A helical minibinder against V-type proton ATPase subunit F

The starting design is an 89-residue minibinder that lays two helices against the probable V-type proton ATPase subunit F of Caenorhabditis elegans.

Target sequence: MASAAKGKILAVIGDEDTVVGFLLGGVGELNKARKPNYLIVDKQTTVQEIEEAFNGFCARDDIAIILINQHIAEMIRYAVDNHTQSIPAVLEIPSKEAPYDPSKDSILNRARGLFNPEDFR

Starting design: DKKLRFLIEILKDARKKLIAHKKKLKKFLKRTKKQYREAKKAGEKKRAKRLKRLIKKIKKAIELHKDIAEHVKGNVETLEEILAEKEAQ

On the binder's first helix, L7 rests against target I107, I10 against target A64 and I87, L18 against target F22, and H21 against target G25, G26 and V27. The second helix gathers L64, H65 and I68 around target F22. Farther along, binder H71 hydrogen-bonds to the backbone of target E92, and binder T78, L79 and I82 follow the target helix that bears L108 and A111.

All structures and effects of mutation here are inferred from a computational model, and none is measured. Each candidate is ranked against the baseline, the best design so far, from which it is made.

1. The model says N75I strengthens the interface with the target. On the binder's second helix, N75 only grazes target L91, Y100, D105, I107 and L108, whereas isoleucine settles against target L108. These surroundings are mostly nonpolar and probably suit a hydrocarbon better than an amide in need of hydrogen-bond partners. Nearby, binder L79 shifts from target L108 to I107. N75I enters the baseline.

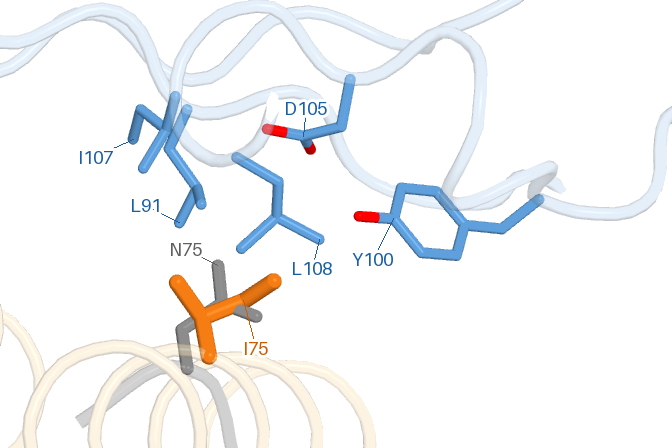
N75I is shown with the old side chain in gray, the new one in orange, and target L91, Y100, D105, I107 and L108 in blue. Here and below, any dashes link polar atoms that lie close in one sampled model; the description keeps to bonds found in a majority of the models.

2. L79D is predicted to be strongly unfavorable for binding. The leucine, one turn beyond binder I75, lies against target I107. With aspartate the model cannot place the binder reliably, so there are no new contacts to interpret. A likely cause is the cost of pressing a charged carboxylate onto a hydrophobic surface. Leucine stays.

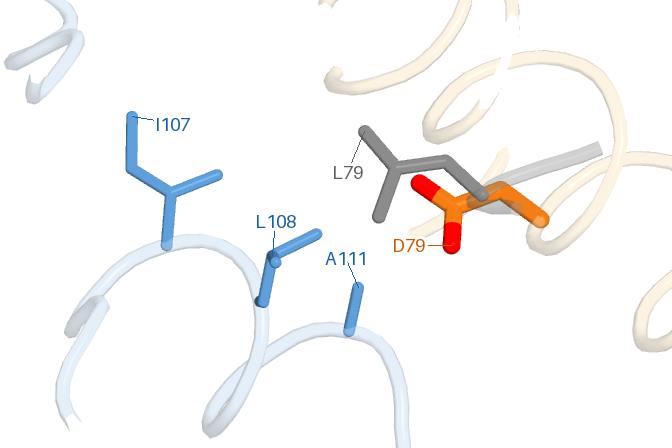
L79D is shown with target I107, L108 and A111.

3. The bottom line on D1N is that predicted binding is essentially unaffected. Aspartate at the binder's N-terminus has no settled partner, while asparagine forms backbone-to-backbone hydrogen bonds with target F120 and R121. Chain ends tend to be mobile, which may be why pairing them brings no evident benefit. The baseline is unchanged.

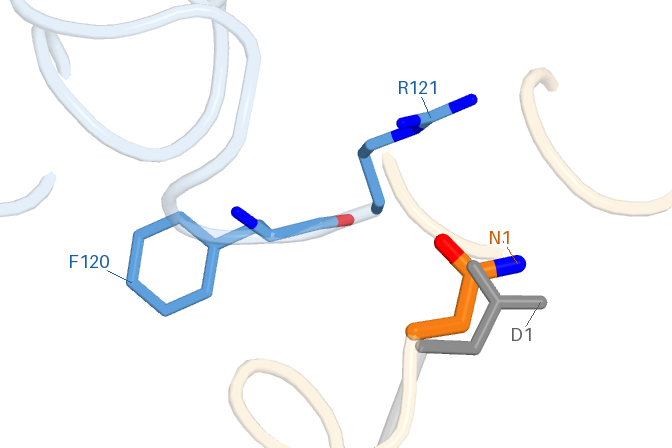
D1N is shown with target F120 and R121.

4. The K24M variant seems, in the model, to have lower affinity than the baseline. The lysine, on the first helix, makes no lasting contact with the target. Methionine reaches target G25, while binder K17 parts from target L10. Replacing a well-solvated charge with a partly exposed nonpolar group may cost more than the new contact repays. Lysine is retained.

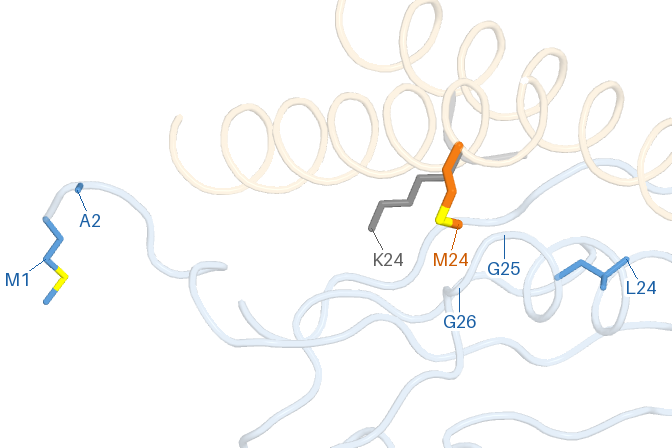
K24M is shown with target M1, A2, L24, G25 and G26.

5. According to the model, K60S leaves the interface about as strong as before. The lysine, on the second helix, forms a salt bridge with target D17, and the short serine finds no regular partner. Ion pairs open to water often contribute little, which could explain the tolerance. The mutation is not carried forward.

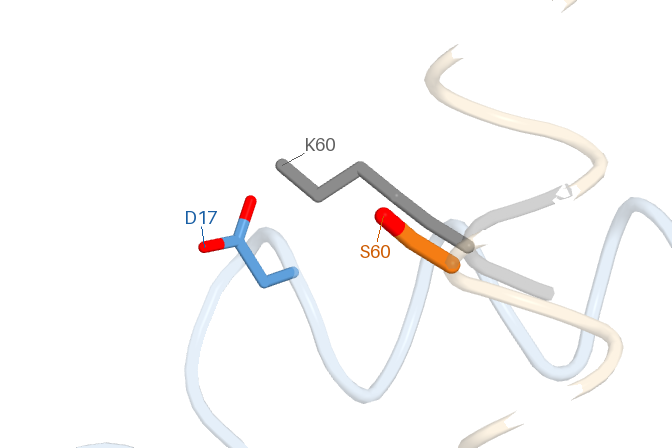
K60S is shown with target D17.

6. K17E is computed to be neutral for binding. On the first helix, lysine hydrogen-bonds to the backbone of target K8 and leans on target L10. Glutamate gives up the bond but keeps the nonpolar contact, suggesting that neither the bond nor the positive charge is essential. The baseline stands.

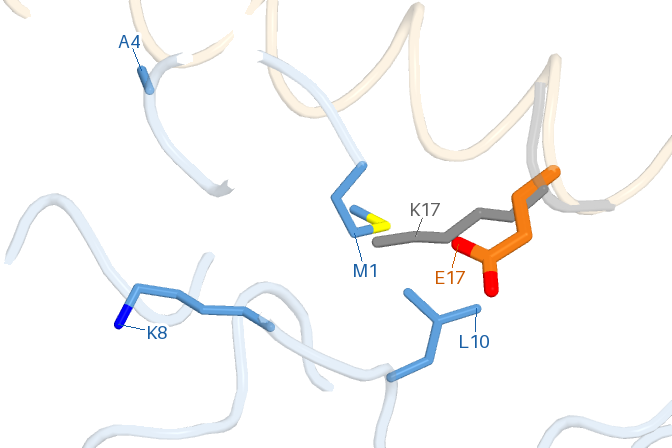
K17E is shown with target M1, A4, K8 and L10.

7. For L18M/H21W/I68M/H71M, the net prediction is poorer binding. Binder position 18 moves from target F22 to L67, and position 68 trades target P94 for L91. Binder W21 still covers target G25 to V27 but lacks the histidine's hydrogen bond to the G25 backbone. Binder M71 likewise loses the bond to target E92, along with contact with target I93. No single mutation can be blamed, and the set is dropped.

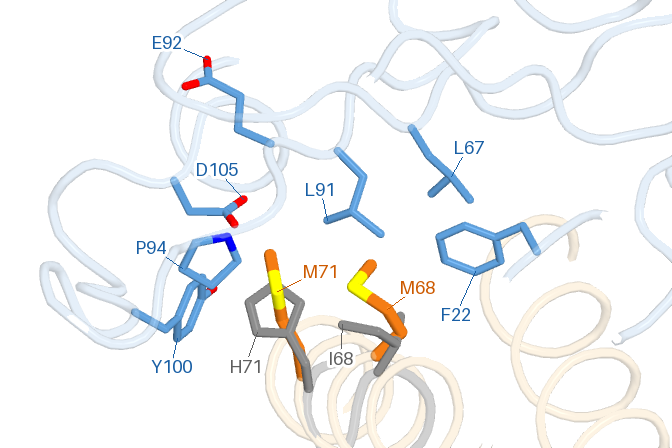
I68M and H71M are shown with target F22, L67, L91, E92, P94, Y100 and D105.

8. The H71I variant's predicted affinity falls far below that of the baseline. The histidine, on the second helix, fits against target I93, P94 and Y100 while bonding to the backbone of target E92. Isoleucine keeps only target P94 and Y100. A branched aliphatic side chain may be a poor substitute for a flat ring here, although this candidate alone cannot separate shape from hydrogen bonding. Histidine stays.

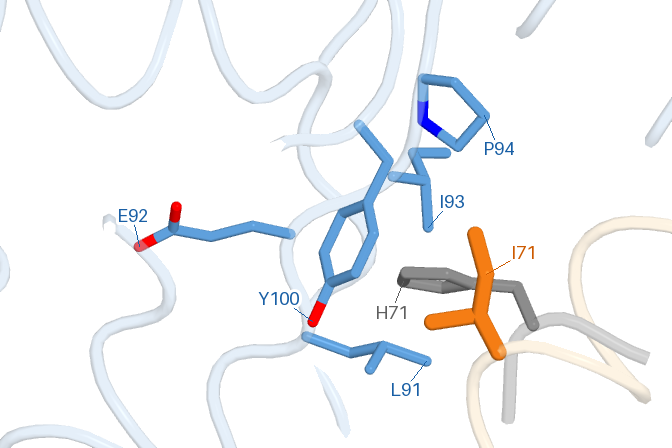
H71I is shown with target L91, E92, I93, P94 and Y100.

9. The model indicates that K17F weakens the interface. Phenylalanine keeps the contact with target L10 and loses the hydrogen bond to target K8. Glutamate does the same without penalty, so the missing bond is an unlikely explanation. More plausibly, this position suits a flexible side chain with a polar tip better than a bulky nonpolar ring. The candidate is set aside.

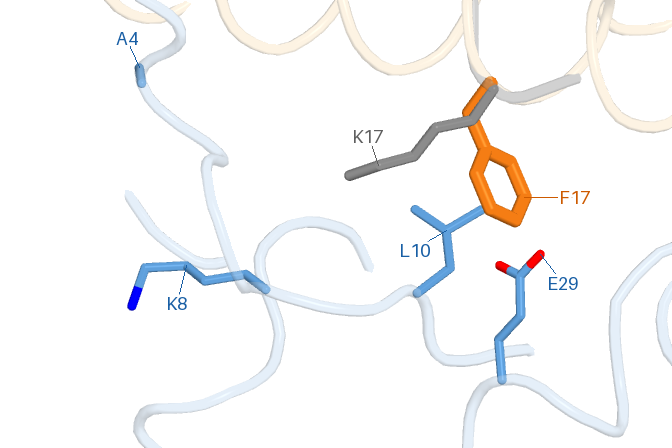
K17F is shown with target A4, K8, L10 and E29.

10. K86N is expected to be unfavorable for binding. Near the end of the second helix, lysine lies against target F115, and asparagine touches both target F115 and F120. The contacts alone do not explain the decline, though a short amide offers an aromatic ring less hydrocarbon surface than the long stem of lysine does. The baseline keeps lysine.

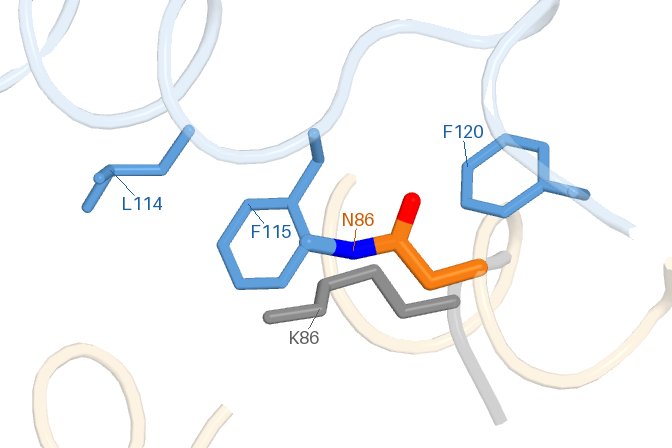
K86N is shown with target L114, F115 and F120.

11. The upshot of I10L is little change in modelled binding. This first-helix side chain moves from target I87, in a loop, to target I65, in a strand, while binder A14 loses its own contact with that strand residue. One hydrophobic arrangement appears to replace another of similar worth. The baseline remains as it is.

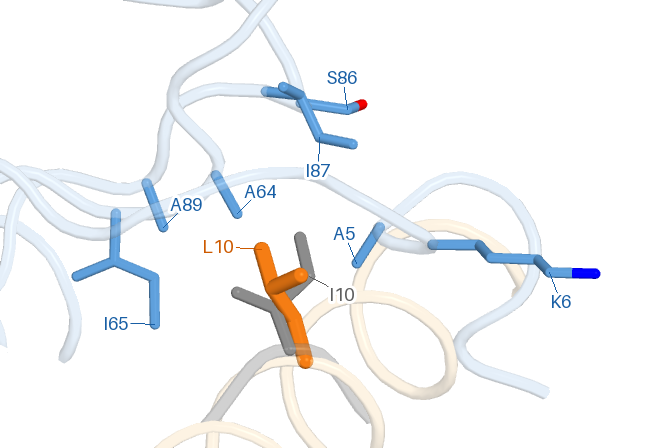
I10L is shown with target residues including A64, I65, I87 and A89.

12. The D1N/I10L/K17E/H21T variant has a higher computed affinity than the baseline. Binder L10 again exchanges target I87 for I65, and neither N1 nor E17 of the binder holds a steady contact. Binder T21 touches only target G25, without the histidine's hydrogen bond, while binder L79 regains target L108. The first three mutations are each neutral alone, which points to H21T or to a combined effect, but no candidate isolates H21T and the contacts do not settle the matter. All four enter the baseline.

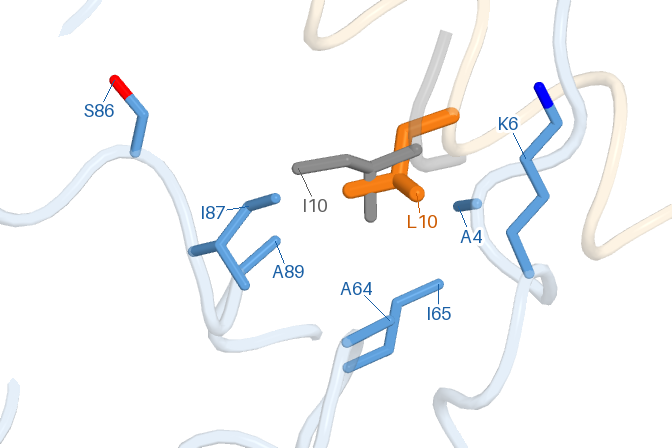
I10L, one mutation of this candidate, is shown with target residues including A4, A64, I65 and I87.

13. In the model, L18F slightly strengthens the interface. Leucine on the first helix touches target F22 alone, whereas phenylalanine also reaches the target strand residues L10 and L67. The larger ring probably fills this hydrophobic patch more completely, spanning residues that the earlier methionine only switches between. L18F is carried forward.

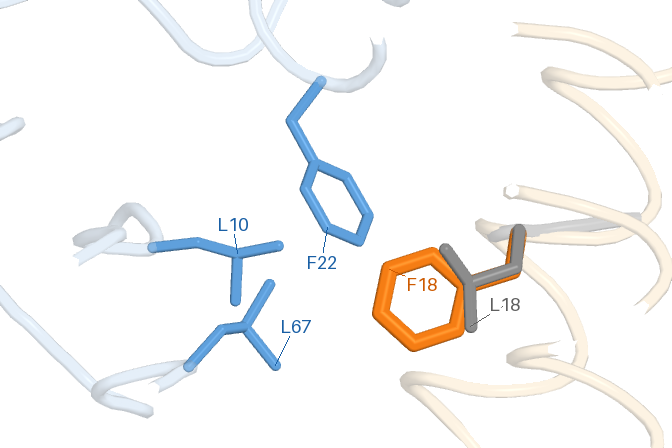
L18F is shown with target L10, F22 and L67.

14. L64I is neutral for predicted binding. Leucine on the second helix covers T18, G21 and F22 of a target helix, and isoleucine keeps all but the glycine. The site seems to accept either branching pattern in a nonpolar side chain of this size. Leucine remains in the baseline.

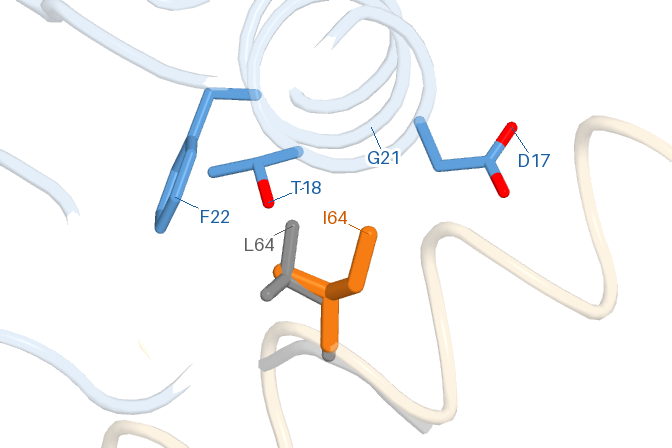
L64I is shown with target D17, T18, G21 and F22.

15. On balance, H71F leaves computed binding unaffected. Phenylalanine cannot make the histidine's hydrogen bond to target E92, yet it lies against that residue and preserves the contacts with target I93, P94 and Y100. Set beside H71I, this suggests that the flat ring matters more than the bond. The baseline keeps histidine.

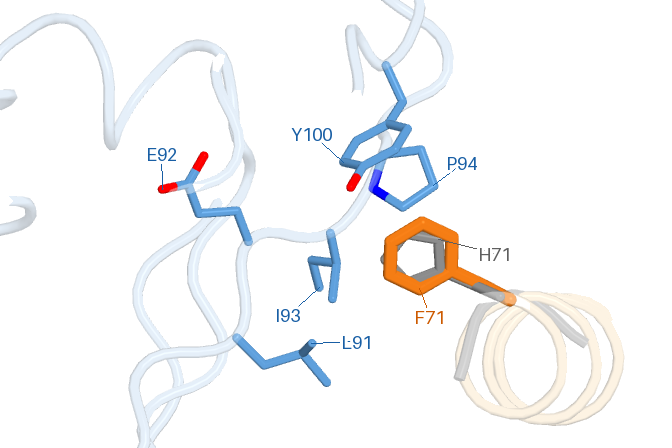
H71F is shown with target L91, E92, I93, P94 and Y100.

16. The A20S/T21D/I68Q/T78I variant appears to match the baseline in predicted affinity. Binder position 20 still has no steady partner, position 21 stays on target G25, and position 78 stays on target L108. Binder Q68 keeps the isoleucine's contacts with target F22 and I93 and adds a hydrogen bond to the backbone of target P94, which may offset its greater polarity. Gains and losses could be cancelling within the set, and none of it is kept.

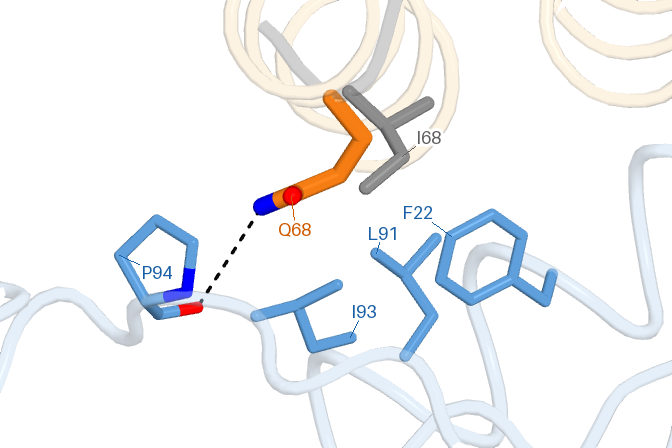
I68Q is shown with target F22, L91, I93 and P94.

17. The model finds that A61S leaves the strength of the interface intact. Alanine on the second helix sits close against target G21 and L24. Serine is small enough to do the same and also hydrogen-bonds to the backbone of target G21, perhaps just repaying the cost of taking its hydroxyl out of water. Alanine is retained.

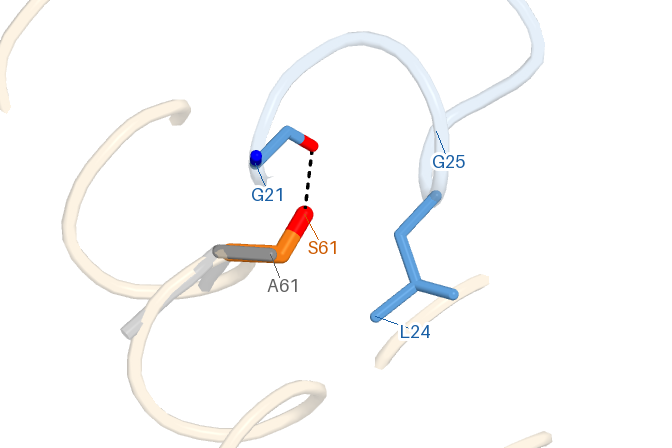
A61S is shown with target G21, L24 and G25.

18. K86M is predicted to be slightly favorable for binding. In this baseline the lysine merely brushes target A111, while methionine rests on target F115. Together with the result for asparagine, this suggests a preference for a long side chain with nonpolar surface to lay against the ring. K86M enters the baseline.

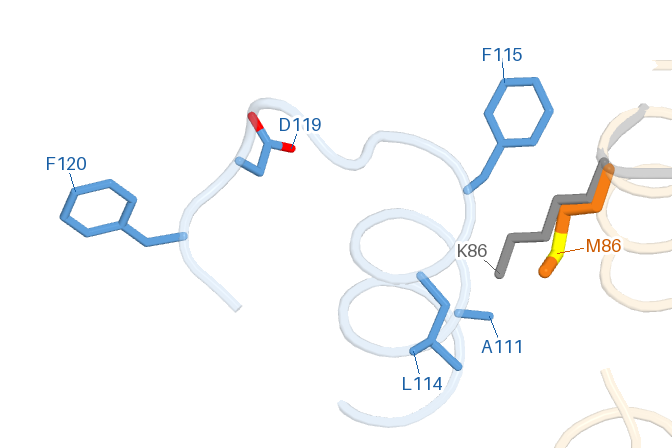
K86M is shown with target A111, L114, F115, D119 and F120.

The best design of the series carries D1N/I10L/K17E/L18F/H21T/N75I/K86M. Its predicted binding ranks far above that of the start, and its interface is modelled with confidence.

Final design: NKKLRFLIELLKDARKEFIATKKKLKKFLKRTKKQYREAKKAGEKKRAKRLKRLIKKIKKAIELHKDIAEHVKGIVETLEEILAEMEAQ

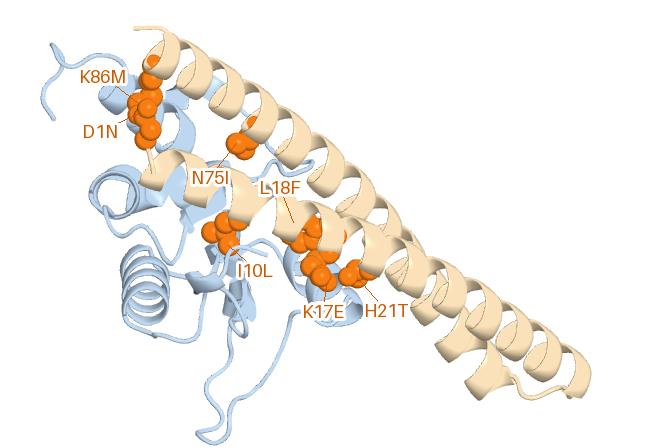
The final complex is shown with the target in pale blue, the binder in pale orange, and the side chains that differ from the start as orange spheres.

Against this target, the predictions favor a largely hydrophobic face spread across both binder helices. Around target F22, they slightly prefer phenylalanine to leucine at binder position 18, and accept leucine or isoleucine at 64 and a small residue at 61. Beside target I93, P94 and Y100, they favor a flat ring, histidine or phenylalanine, at binder position 71. Along the target stretch from I107 to F115, they favor nonpolar binder side chains: leucine at 79, methionine by a small margin at 86, and isoleucine at 75, although its contact with target L108 does not persist in every model.

Individual polar contacts seem to count for less, since the salt bridge from binder position 60 and the hydrogen bonds from 17 and 71 can each be given up with little predicted change. Binder N1, L10, E17 and T21 are favored only as a group. The predictions disfavor phenylalanine at binder position 17, methionine at 24 and asparagine at 86, and they weigh most heavily against isoleucine at 71 and aspartate at 79.